Client: My target is a Sel1 repeat-containing protein from Sphaerotilaceae: MRPWIALALSTLINLCCWPAAHAAEPVPAGESVAVLQGQADQGDRSARTRLARRYETGEGVPQDVGKAAQLYEQAAHLGDPDAQFALAAMFREGRGVEQDRLFSLVWLRKAATNGHPQARAMVGLPPLVPPPVPPAPAAAASR

How does this starting minibinder sit on it? MSEEERNKREFLRDAIIVYLELQGISDEEAERIADEFLENPEEVIKRFPGLKEQSKRLREPYKKYA

Co-folded model of the target and the binder:
């Protein structure tokens, strides 16, 4: 078993200690929702995450946690670790999505794999190193 | 067709892996079983009946955003 997987499993059992800082990061001032919407429509992963936070907090638009979860999901599938971490919290709490511990753990693990510092700490992975070590492609393809 | 379907398939694979790891299955074995599930789910469900319910939920996680 790979060490970071074993550590992730042991940490997943203790998910009741979710840090409050992951819930919804403060929305940066100075960006309009219209600008974020235009960038998100062009496929900008980071813009989708920032737009999702506006809908989650209701800043600059009426709050809509369902739309926030939808936007986070789009960015999360593109590999945005911040969106993956936020979506994990939303599935943990049942905000904007039906509560689901398994889905929460899947997104938390993906966020940690993609370098999210809080997600890595929660699953017990070591501090970030410059080259992430993915599974060997030959081993994944069964040689 | 393809981006959303690919994302759902990848999420299903990852969810199966996490589910199996929670049962104590090694990472390498969980990946192999998850790939087998994508090809032949009925055989894997015989060994892990909870995957039947998980596969249903994984296909519709986004229906309730209202």
């Amino acid at each position: 078993m790979r060490p970071w997987i074993a550590l992730a499993l042991s940490t997943l059992i203790n998910l009741c200690c979710w840090p409050a800082a992951h819930a919804a990061e403060p929305v940066p001032a100075g960006e309009s929702v219209a600008v974020l919407q235009g960038q998100a429509d062009q496929g900008d992963r980071s813009a989708r995450t920032r737009l999702a936070r506006r809908y989650e907090t209701g800043e600059g638009v009426p709050q809509d946690v369902g739309k926030a979860a939808q936007l986070y999901e789009q960015a999360a599938h593109l590999g945005d670790p911040d969106a993956q971490f936020a979506l994990a919290a939303m599935f943990r709490e049942g905000r904007g999505v039906e509560q689901d511990r398994l889905f929460s753990l899947v997104w938390l693990r993906k966020a940690a794999t993609n370098g999210h510092p809080q997600a890595r700490a929660m699953v017990g992975l070591p501090p970030l190193v410059p080259p992430p070590v993915p599974p060997a492609p030959a081993a994944a393809a069964s040689r | 067709m393809s981006e959303e379907e690919r994302n759902k398939r990848e999420f299903l694979r990852d969810a199966i892996i996490v589910y199996l790891e929670l049962q104590g299955i090694s990472d390498e074995e969980a990946e192999r079983i998850a790939d087998e599930f994508l090809e032949n789910p009925e055989e894997v469900i015989k060994r892990f009946p909870g995957l039947k319910e998980q596969s249903k939920r994984l296909r519709e996680p986004y229906k309730k955003y209202a």

Consultant: It binds through helices 1 and 4 in the model. Binder F11, V18, Y19, L22, L58 and P61 cover a hydrophobic patch formed by target L102, F103, L105, V106 and W107. Around it, binder D14, E21 and R57 form salt bridges with target K110, R109 and D100, respectively. All structures and binding effects here are computed, with nothing measured.

Client: What do the binder mutations D14V and V18L do?

Consultant: Predicted affinity is far lower, and the model finds no reliable placement. D14 loses the charge that pairs with target K110, while leucine may crowd target L102 and V106. Either could be responsible.

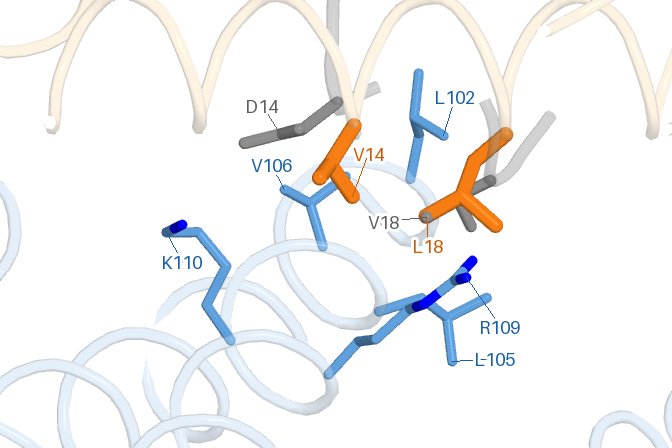
D14V and V18L near target L102, V106 and K110, with old side chains gray, new ones orange and target residues blue. Throughout, dashed lines are the polar contacts of just the one model drawn; the description keeps to bonds found in a majority of the models.

Client: And E21I?

Consultant: Predicted affinity increases. Position 21 trades its salt bridge with target R109 for nonpolar contact with target A6. Binder E31 now pairs with R109, which may offset the loss. This becomes the working design.

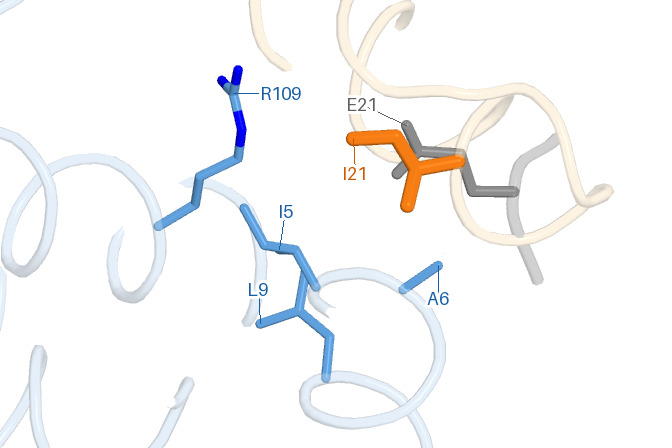
E21I near target A6 and R109.

Client: What about A15S with P61R?

Consultant: The pair is predicted to boost binding, so both carry forward. Serine, like alanine, only grazes target L102 and V106. In helix 4, R61 keeps proline's contact with target F103, reaches F91 and forms a salt bridge with E73. That looks useful, but the pose also shifts, and this step cannot separate the mutations.

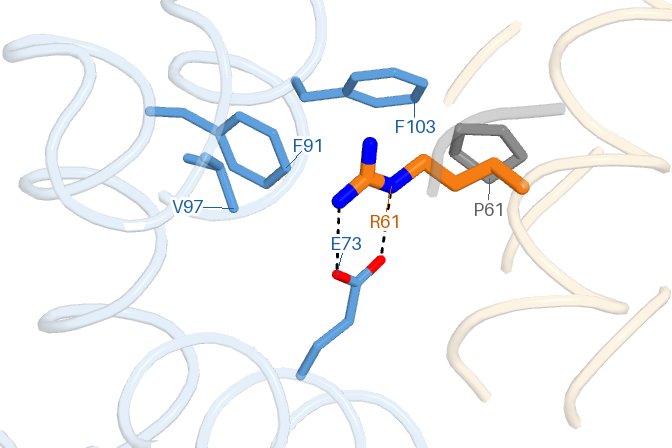
P61R near target E73, F91 and F103.

Client: Does D27E matter?

Consultant: Predicted affinity is about the same. This helix 2 position goes from no steady contact to a salt bridge with target R109, perhaps redundant given binder E31. The working design keeps D27.

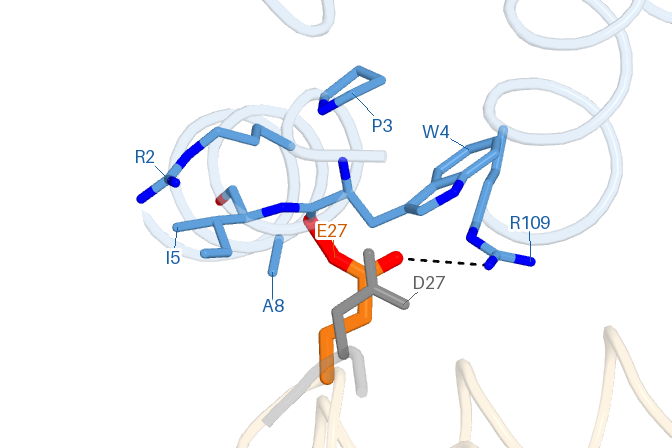
D27E near target R109.

Client: How about S15N and E28Y?

Consultant: Predicted affinity decreases sharply. N15 presses against target V106, and binder F11 loses target F103. Neither residue at position 28 engages the target. A larger polar group at 15 may disturb the hydrophobic patch, though the mutations are not separated.

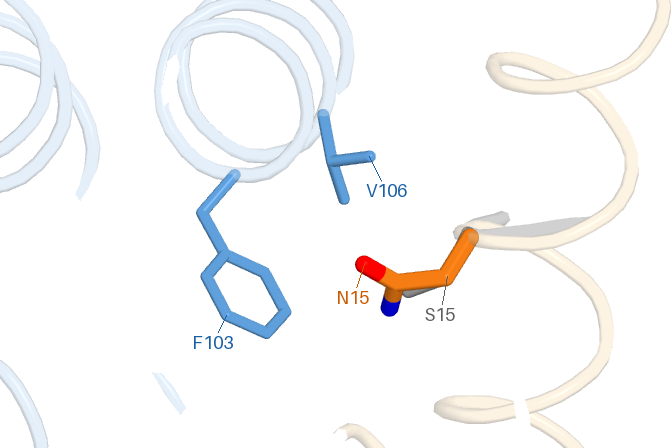
S15N near target F103 and V106.

Client: Suppose we combine F11V, V18Y and Y19V?

Consultant: They are predicted to diminish binding greatly, leaving no dependable pose. Valine probably cannot span target H77, F103 and W107 as F11 does, and tyrosine may be too bulky for V18's place against L102, L105 and V106. Y19's light contact with target L102 is also at stake.

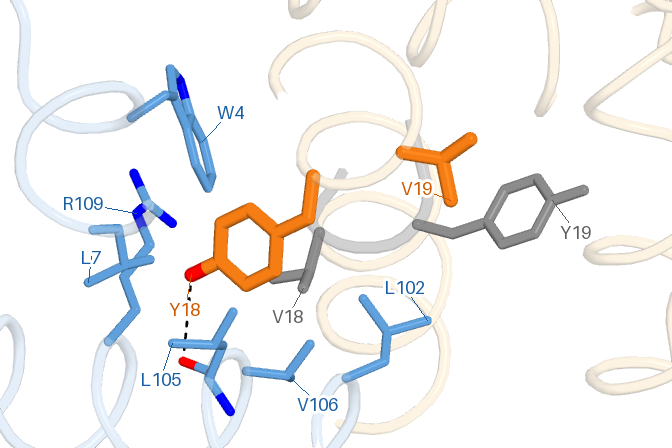
V18Y and Y19V near target L102, L105 and V106.

Client: And Y19K alone?

Consultant: Predicted affinity is much lower. Both side chains merely brush target L102, so their contacts explain little. A charge may be unwelcome beside that leucine, or the ring may support the binder's fold.

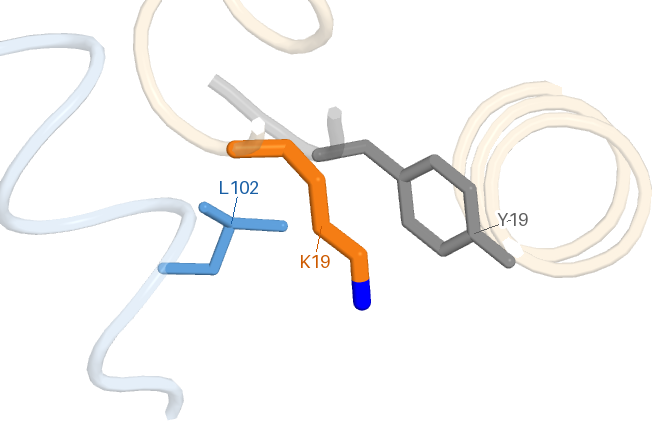
Y19K near target L102.

Client: What happens with E3D?

Consultant: Predicted affinity is essentially unchanged. Neither acid makes steady contact with the target from this early position in helix 1, and E3 stays.

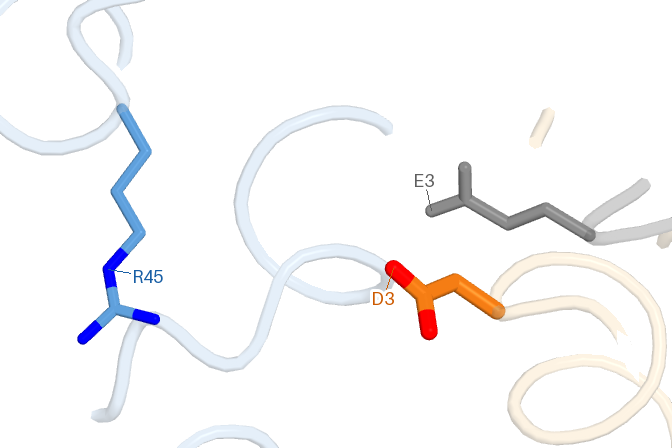
E3D near target R45.

Client: How does R61Y fare?

Consultant: Predicted affinity decreases markedly. Tyrosine keeps target F91 and F103 and adds a hydrogen bond to W107, but gives up the E73 salt bridge. Binder E10 also loses its pairing with target K110. The aromatic contacts apparently cannot compensate.

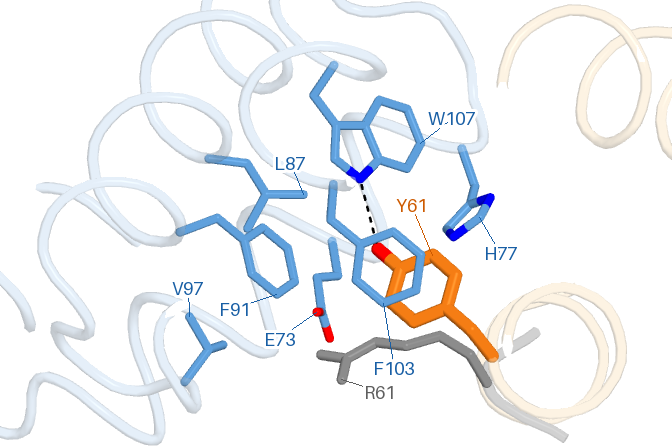
R61Y near target E73, F91, F103 and W107.

Client: What about L22V?

Consultant: It is predicted to diminish binding substantially. Leucine rests against target L105, whereas the shorter valine only skims L105, L102 and S10. Binder F11 also loses target F103. Position 22 seems to need leucine's reach.

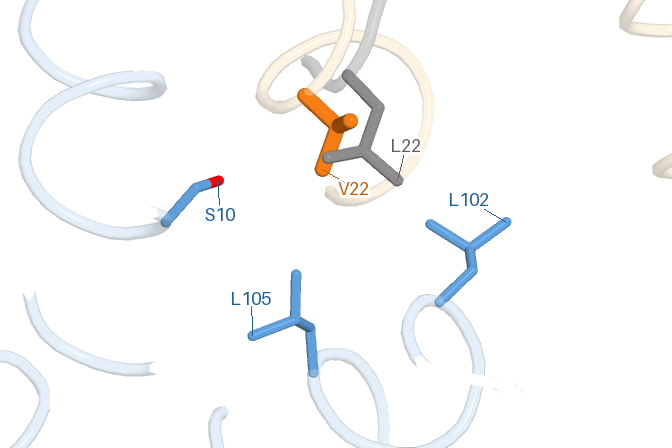
L22V near target S10, L102 and L105.

Client: And R61K?

Consultant: Predicted affinity is far lower. Lysine retains target F103 but pairs with D100 instead of E73 and loses F91. Binder R57, already paired with D100, comes off F103. Positive charge alone seems insufficient, and arginine's length and flat tip probably help it reach both E73 and F91.

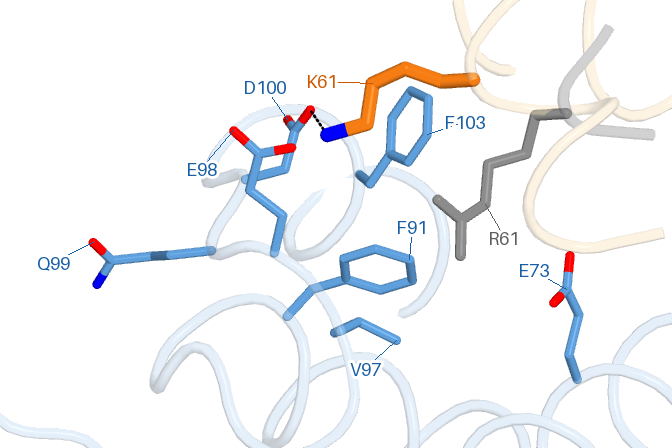
R61K near target E73, F91, D100 and F103.

Client: What do N7I and R59D do together?

Consultant: Predicted affinity decreases steeply. I7 contacts target H77 more firmly than asparagine does, while position 59 stays off the interface. Binder Y65 loses target E73, and binder A66 loses H77. Reversing a charge might unsettle helix 4, but the cause is unclear.

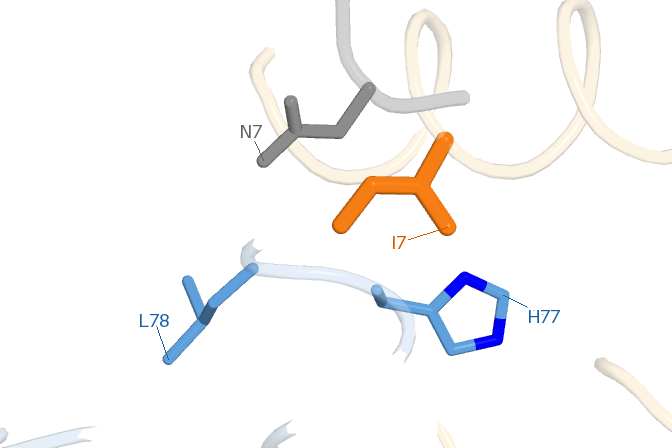
N7I near target H77 and L78.

Client: How about E10Q, I17Y and R57L?

Consultant: Predicted affinity is much lower, and the binder's placement becomes uncertain. The set removes the charges behind two salt bridges, binder E10 to target K110 and binder R57 to target D100. It also adds bulk where I17 grazes target R109. No single mutation can be blamed.

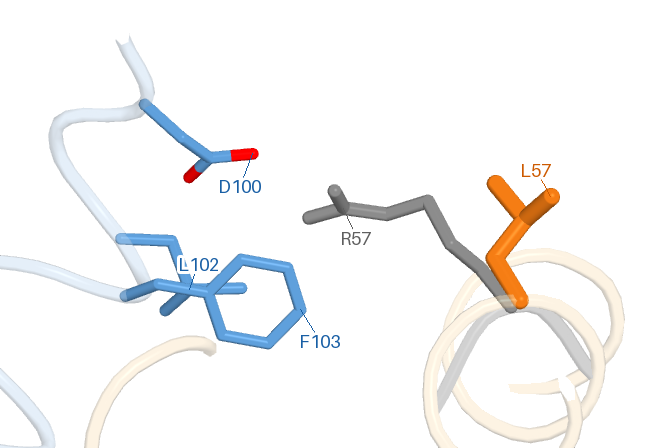
R57L near target D100, L102 and F103, with the variant laid onto the earlier design's pose.

Client: What does R61I give?

Consultant: It is predicted to diminish binding strongly. Isoleucine holds target F103 but reaches neither E73 nor F91, and binder F11, Y62 and A66 all lose target H77. As with tyrosine and lysine, the loss of the E73 bridge may be central.

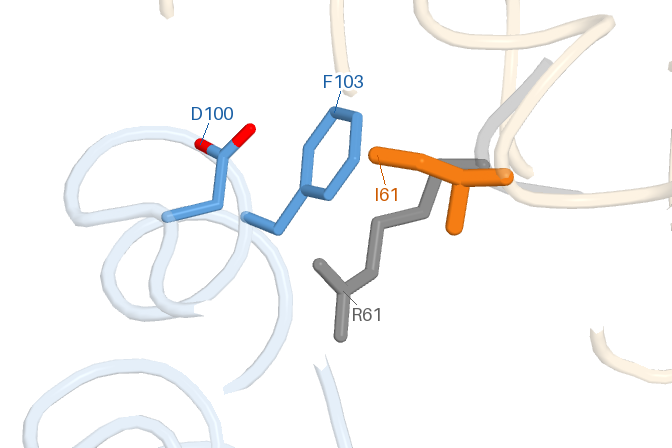
R61I near target D100 and F103, with the old binder laid onto the new pose.

Client: And E28Q, R57W and R61Y together?

Consultant: Predicted affinity decreases heavily. The pose shifts, and both arginine salt bridges disappear. W57 hardly meets target D100, Y61 keeps only F103, and position 28 remains out of contact. R61Y is costly alone, so the others' shares are unknown.

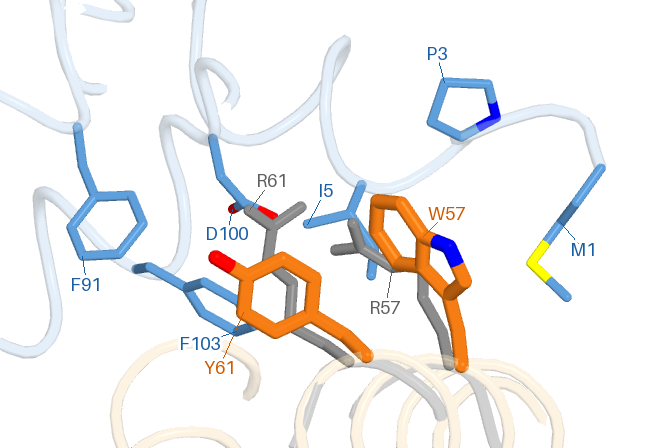
R57W and R61Y near target F91, D100 and F103, with the old binder laid onto the new pose.

Client: What about V18I?

Consultant: Predicted affinity is far lower. Isoleucine touches the same target residues, L102, L105 and V106, though binder E31 loses its bridge to target R109. The contacts explain this only partly. A tight fit is plausible, since leucine and tyrosine here also appear in variants with large predicted losses.

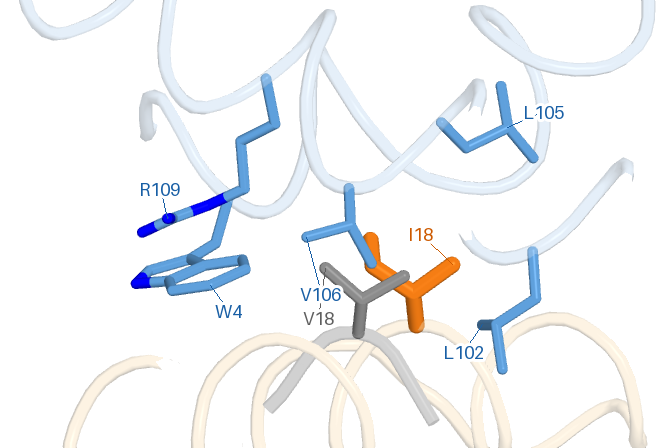
V18I near target L102, L105, V106 and R109.

Client: How do Q54E, L58I and Y65A fare?

Consultant: Predicted affinity is higher, and all three join the working design. E54 lies more fully against target L102 than glutamine does, I58 retains F103, and A65 still meets E73 without the ring. Binder F11 regains target V106, while binder A66 leaves H77. Helix 4 may sit more snugly, but no mutation can be credited individually.

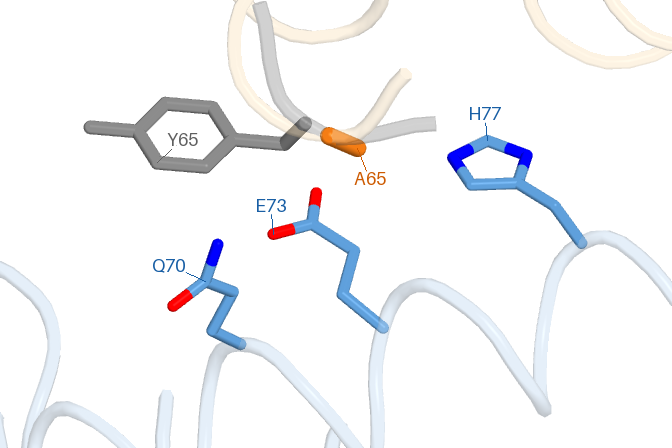
Y65A near target Q70, E73 and H77.

Client: Which design comes out best?

Consultant: The one carrying A15S, E21I, Q54E, L58I, P61R and Y65A has a confidently modelled interface and far higher predicted affinity than the start: MSEEERNKREFLRDSIIVYLILQGISDEEAERIADEFLENPEEVIKRFPGLKEESKRIRERYKKAA

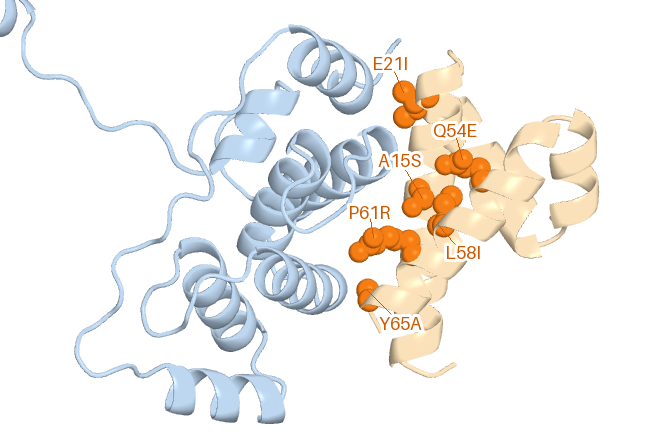
The final complex, with the target pale blue, the binder pale orange and side chains that differ from the start as orange spheres.

Client: So what does this target want from a binder?

Consultant: The predictions favor closely fitted hydrophobic side chains bordered by salt bridges. On binder helix 1, that means aromatic F11 across target H77, F103, V106 and W107, compact V18 against L102, L105 and V106, and L22 reaching L105. They also favor keeping Y19 and nonpolar I21. On helix 4, I58 covers target F103 and Y62 meets H77.

The clearest preference is arginine at binder position 61, linking target E73 with F91 and F103. Binder R57 pairs with target D100, acidic E10 and D14 with target K110, and E31 with target R109, though these are not tested singly.

The predictions argue against enlarging V18, shortening L22, placing lysine at 19, or replacing R61 with lysine, tyrosine or isoleucine. More tentatively, they favor keeping position 15 small and preserving the charges that pair with target D100 and K110.